User: The target is a nonstructural protein from unclassified Microviridae, possibly one domain of it: MEPQRKGIYAVRDLVADYILSGLIMENTDAPAIRAFHDALANPQSMLAQHPKDYVLLDLGEINLDTGVIIGATPIIIATGSSWLEQKERAEL

The starting design is a 70-residue minibinder: SEPITVEIVVESLERNGRPIVRVTVRVILEDGSVPVEVEVEPRAEDVDPAQIRAIAERAEAKALSIYAAQ

This is the structural model for those sequences.
Amino acid sequence: MEPQRKGIYAVRDLVADYILSGLIMENTDAPAIRAFHDALANPQSMLAQHPKDYVLLDLGEINLDTGVIIGATPIIIATGSSWLEQKERAEL
Amino acid sequence: SEPITVEIVVESLERNGRPIVRVTVRVILEDGSVPVEVEVEPRAEDVDPAQIRAIAERAEAKALSIYAAQ
């Protein structure tokens, strides 16, 4: 039986140069990216106020069977800037 | 079945006065669109050329995985 694993993600504020509190766990990158985009699109979200300031990081994974966390050099997998560019093209 | 180009770019630059190495991987379609882009930015002092190659390989695998899920 294969181990149960989840990805660990976080949002980085590029202006403040730190990771926002609260790690995000998702099964794969796609739902993590969607959650990030939904937050950028939500006017109630802090991210929507300055979307270009934020990026989504892949920080590694957790093995849910053992609790072991395997981290790696963070990967930026989505950016607020790219989301804005795509949104602006769709509106033309 | 659509042909893609995988572009890997390694750059030396500074962030807040600190030297970093930026590894960017882009999946590029024939029409020039870029549906996937990932970046890794280790501090230059923390990586040697072999580690940069390993980072690039991991970033490429990540970009392809994200593209395949679309």

How does it sit?

Reply: All structures and outcomes here are computed, not measured. The binder's third strand pairs with a target strand, E39 making a backbone hydrogen bond with target I76. Binder V38 rests against target I75 and I77, and V40 against T73 and I75.

From the binder's helix, R58 hydrogen-bonds to the target's T73 backbone and leans on I75. K62 lies across target D29, I75 and I77, forming salt bridges with D29 and D58, while I66 meets target D29, I33 and I77. In a binder loop, N16 hydrogen-bonds to target D17.

User: Would N16R+E39R+V40E outcompete the starting design?

Reply: No, it is predicted to lose heavily, with no reliable placement on the target. The edits replace the partner of target D17 and put a charge beside greasy target I75. Either could hurt, but their effects cannot be separated.

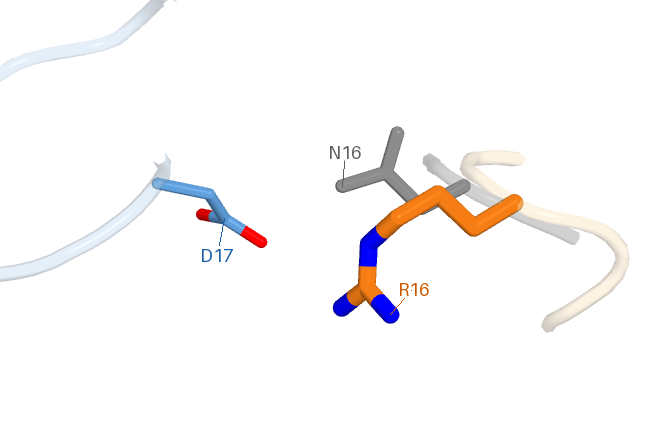
N16R, laid onto the earlier pose near target D17, with the old side chain gray, the new one orange and target residues blue. Here and below, any dashes link polar atoms that lie close in one sampled model; some don't hold up in repeat predictions, and the text doesn't count them.

User: Does R15D+E37R+E39R improve recognition?

Reply: No, predicted recognition is about the same. R39 keeps the backbone bond to target I76, which needs no particular side chain. R37 only grazes the target, and position 15 has no lasting contact either way.

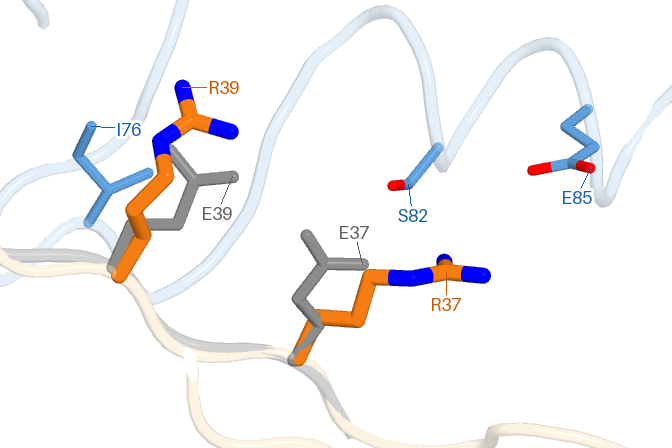
E39R and E37R near target I76, S82 and E85.

User: Does E30D+E37R+A68R weaken or strengthen the grip?

Reply: Neither, the modelled grip is essentially unchanged. Binder positions 30 and 68 stay off the interface, and R37 merely brushes target I76, I77 and S82.

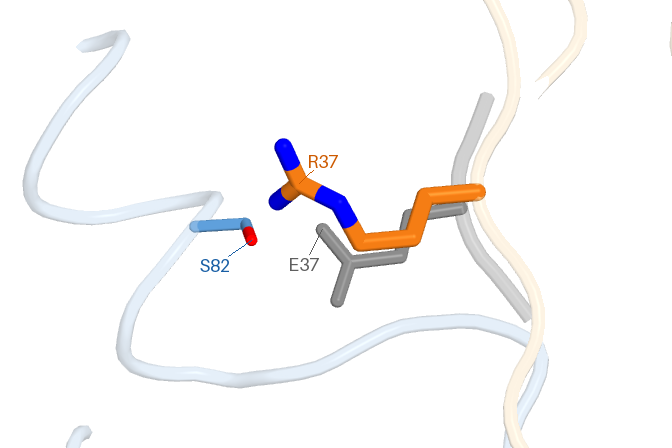
E37R near target S82.

User: Would I8T+S33E+E39I outcompete the starting design?

Reply: Yes, it is predicted to win, and becomes the working design. I39 keeps the backbone bond and contact with target I76; isoleucine favors strands and plausibly suits that greasy neighbor. Binder E33 gains a backbone hydrogen bond to target R89, and V34 reaches target Q86, though V38 loses target I77. T8 makes no lasting contact. No single edit can take the credit.

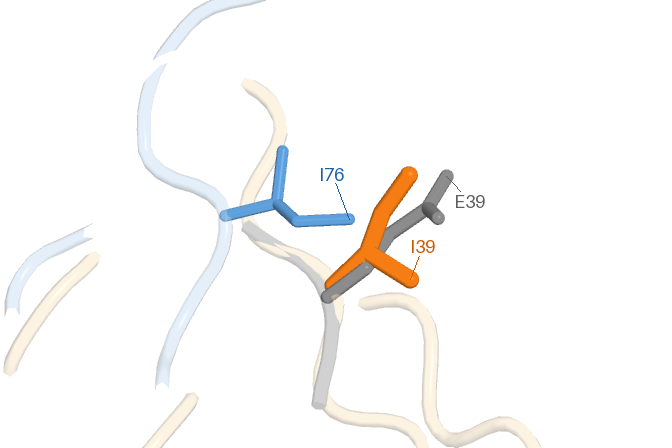
E39I beside target I76.

User: Does L13A+R43K+A61R improve recognition?

Reply: Yes, predicted recognition improves, and these edits join the working design. None of these positions holds a contact before or after. Binder R15 gains a salt bridge with target D17, so the benefit may be indirect.

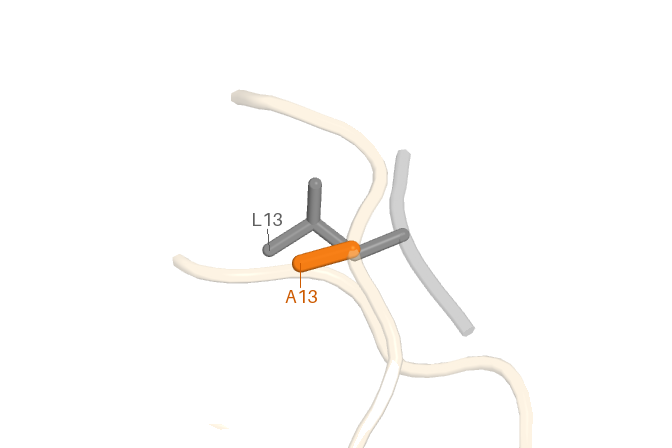
L13A, with no target residue close enough to be drawn.

User: What does E37I+V40E+R58Q do to the grip?

Reply: It greatly weakens the predicted grip, leaving no trustworthy pose. Binder V40 and R58 both cover target T73 and I75 in the working design. Glutamate plausibly fits that partly greasy patch poorly, and glutamine has less reach than arginine. E37I replaces only a marginal contact.

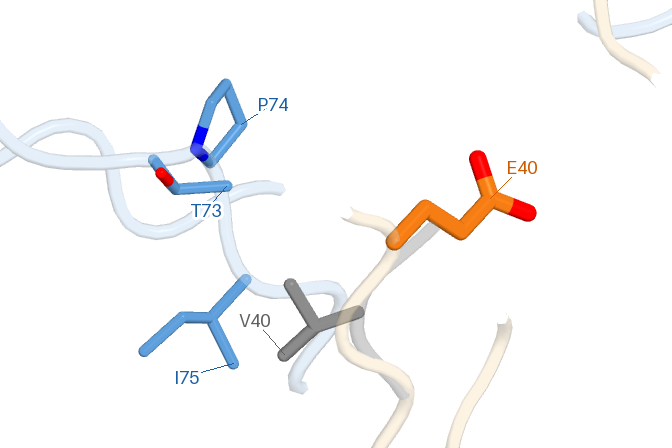
V40E near target T73, P74 and I75.

User: Would R15L+R18I+E33I outcompete the working design?

Reply: No, it is predicted to lose. Binder R15 and R18 both form salt bridges with target D17, which their greasy replacements cannot do, and position 33 loses its light touch on target R89. Elsewhere, binder V34, V38 and R58 lose contacts with target Q86, I75 and the T73 backbone, respectively, suggesting a wider loosening.

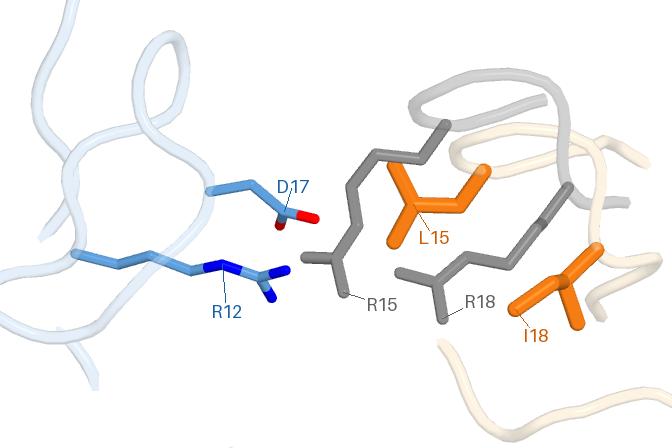
R15L and R18I near target R12 and D17.

User: Does E33D+I39V+K62R improve recognition?

Reply: No, predicted recognition is far worse, and the binder cannot be placed with confidence. The edits all look conservative, but binder K62 fits between target isoleucines and aspartates, where arginine's broader tip may be awkward. The shorter side chains at 33 and 39 could also contribute.

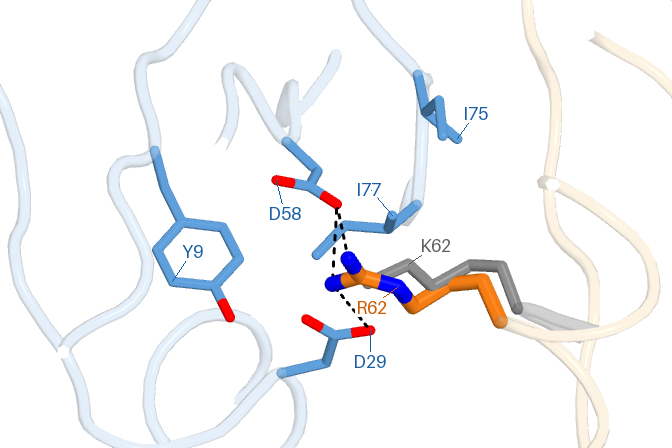
K62R near target D29, D58, I75 and I77.

User: Does R15E+G32E+E41L weaken or strengthen the grip?

Reply: It sharply weakens the modelled grip, and no dependable pose emerges. R15E puts an acid where arginine pairs with target D17. Binder G32 makes a backbone hydrogen bond to target R89, and its loop may need glycine's flexibility. E41 only skims target I76 to begin with.

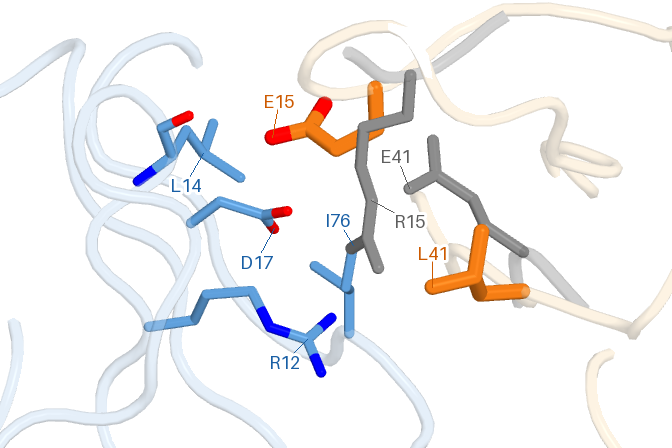
R15E and E41L, laid onto the earlier pose near target R12, L14, D17 and I76.

User: Would N16G+P35G+K62R outcompete the working design?

Reply: No, it is expected to lose badly, with its placement uncertain. N16G removes the side chain that bonds to target D17, and the glycines may loosen the binder's loops. K62R again alters the partner of target D29 and D58.

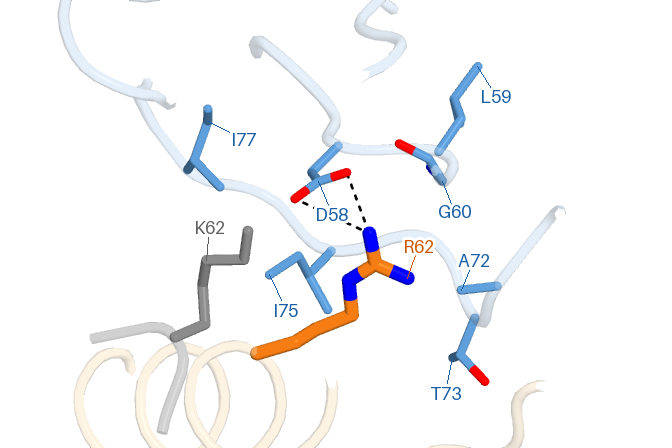
K62R near target D58, T73, I75 and I77.

User: Does V40I+R58A+K62R improve recognition?

Reply: No, predicted recognition worsens greatly, and the pose shifts. Binder R62 keeps the salt bridges to target D29 and D58 but loses lysine's snug contact with I75 and I77, suggesting that charge alone is insufficient. A58 no longer reaches the target, I40 keeps I75 but not T73, and V38 slips off I75.

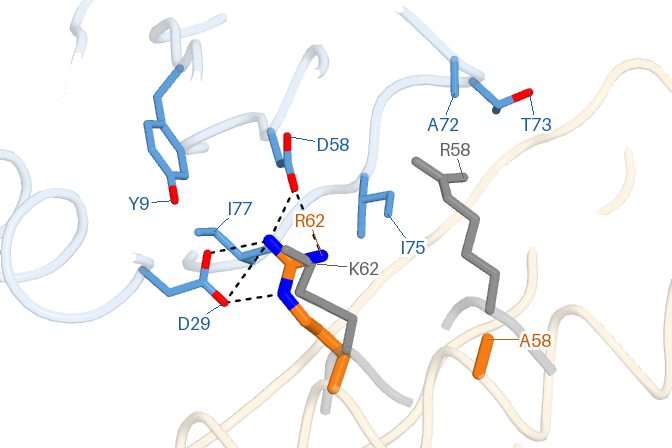
K62R and R58A near target D29, D58, T73, I75 and I77.

User: How does R15N+K62M+I66L affect the grip?

Reply: The computed grip is much weaker, with no convincing pose. Methionine resembles lysine's greasy stem but cannot form salt bridges with target D29 and D58. I66L also reshapes the side chain against target I33 and I77, and R15N removes a charge beside target D17.

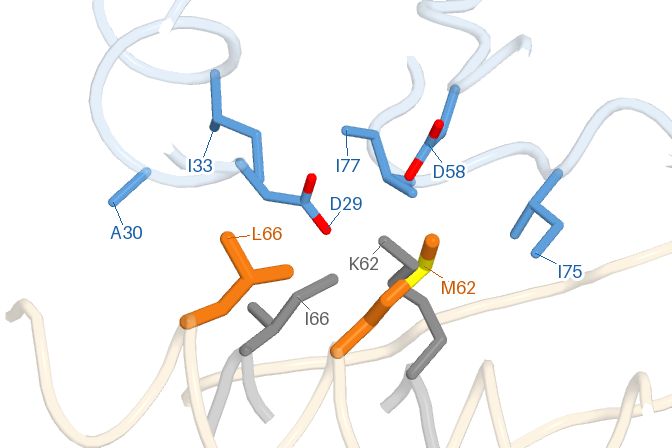
K62M and I66L near target D29, I33, D58, I75 and I77.

User: Would R15E+E33R+K62Q outcompete the working design?

Reply: No, it is predicted to fall far behind, without a reliable pose. Glutamine can hydrogen-bond but lacks lysine's charge for target D29 and D58. The other edits could bring like charges together: binder E15 near target D17, and binder R33 near target R89.

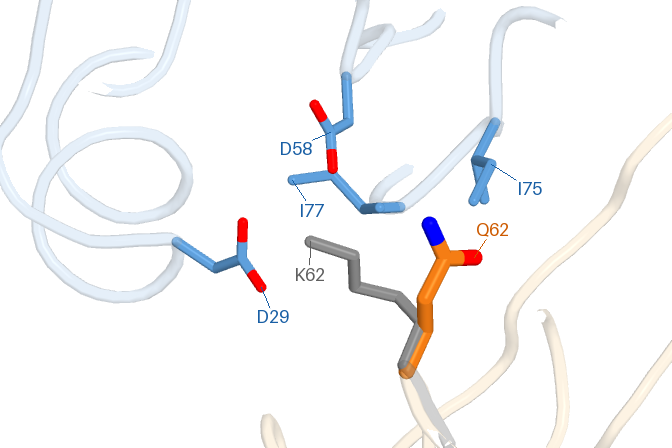
K62Q, laid onto the earlier pose near target D29, D58, I75 and I77.

User: Does R15F+G32E+E37W improve recognition?

Reply: No, predicted recognition is far worse. Binder F15 rests against target D17 without a salt bridge, E32 loses glycine's backbone bond to target R89, and V34 leaves target Q86. Despite its bulk, W37 only brushes the target. G32E recurs in a large loss, though never alone.

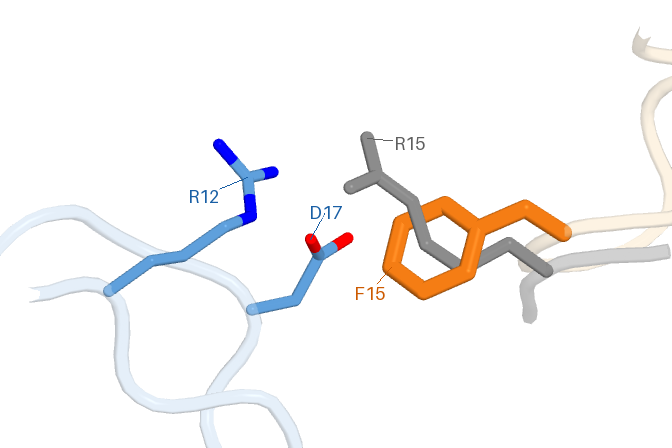
R15F near target R12 and D17.

User: Does E33D+V34A+K62Y weaken or strengthen the grip?

Reply: It weakens the predicted grip severely, and the pose is unresolved. Tyrosine puts a bulky, uncharged ring where lysine reaches target D29 and D58. V34A also trims the side chain lying against target E85 and Q86, while E33D shortens a marginal one.

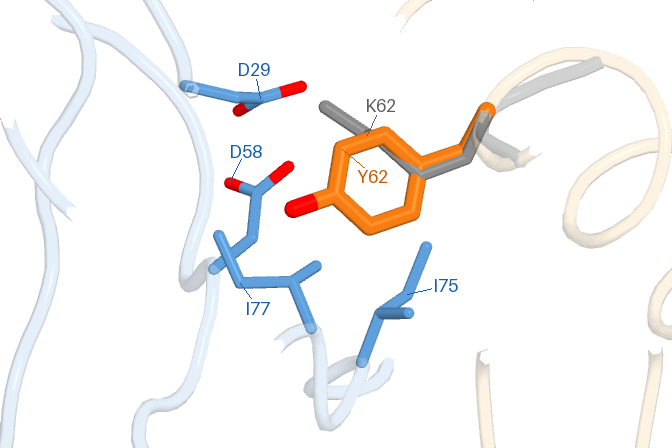
K62Y, laid onto the earlier pose near target D29, D58, I75 and I77.

User: Would R15M+E33Q+R58K outcompete the working design?

Reply: Plausibly not; they are predicted to be evenly matched, so the working design stays. Binder Q33 settles against target R89, but M15 loses the salt bridge to target D17, and K58 drops the T73 bond and only grazes I75. V34, V38 and K62 also lose some packing. The contacts do not explain the tie, but neither arginine appears indispensable.

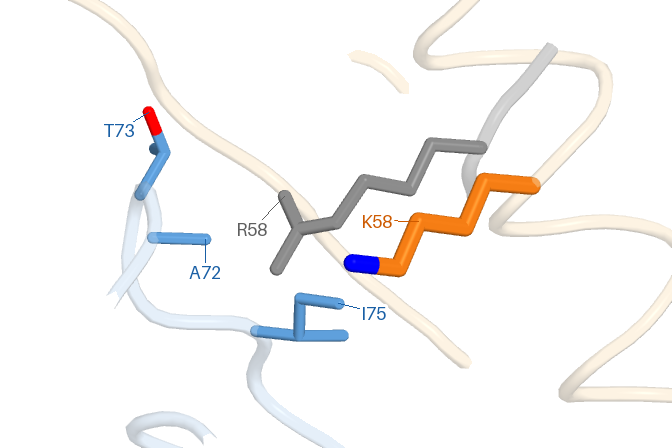
R58K near target A72, T73 and I75.

User: Does S12P+P42V+A50P improve recognition?

Reply: Yes, predicted recognition improves, and these edits are carried forward. Binder V42 lightly touches target T73 and V38 regains target I77, while V34 loses Q86 and V40 loses T73. Neither new proline holds a target contact. Valine may suit the pairing strand better than proline, but the contacts offer no clear explanation.

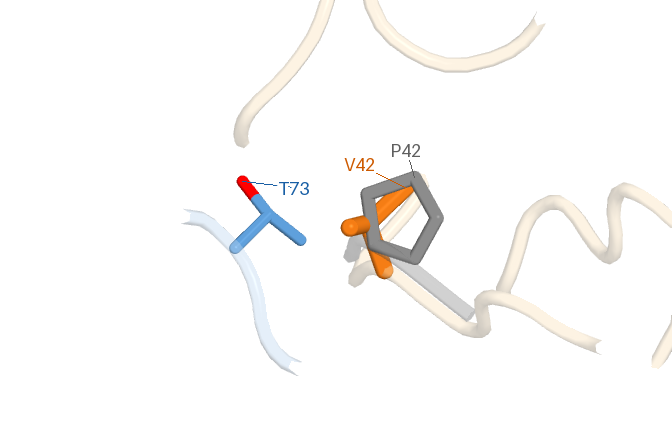
P42V near target T73.

User: Which design is best overall?

Reply: The one carrying I8T+S12P+L13A+S33E+E39I+P42V+R43K+A50P+A61R: SEPITVETVVEPAERNGRPIVRVTVRVILEDGEVPVEVIVEVKAEDVDPPQIRAIAERAERKALSIYAAQ

It is predicted to bind far better than the start, with a confidently modelled interface.

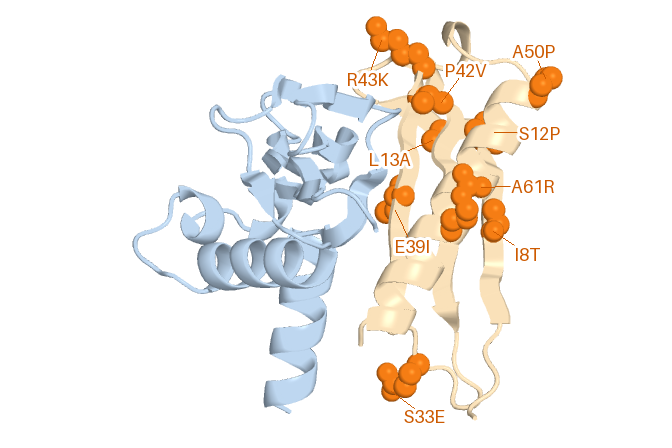
The final complex, with the target pale blue, the binder pale orange and side chains that differ from the start as orange spheres.

User: What does this target want from a binder?

Reply: The predictions favor a strand paired with target I76, with valines at binder 38 and 40 covering target I75 and I77. Position 39 bonds through its backbone and accepts glutamate or arginine, though the best design has isoleucine.

On the helix, they favor lysine at 62, whose slim stem lies on the target's isoleucines while its charge reaches D29 and D58. Every design replacing it fares far worse, though always alongside other edits. They also favor keeping greasy I66 against target I33 and I77, a long positive side chain at 58 near target T73 and I75, and N16 as a hydrogen-bond partner for target D17.

The predictions argue against replacing K62, putting glutamate at binder 32 or 40, shortening 58 to alanine or glutamine, or removing both R15 and R18 near target D17. Since edits always come in groups, these preferences remain inferences.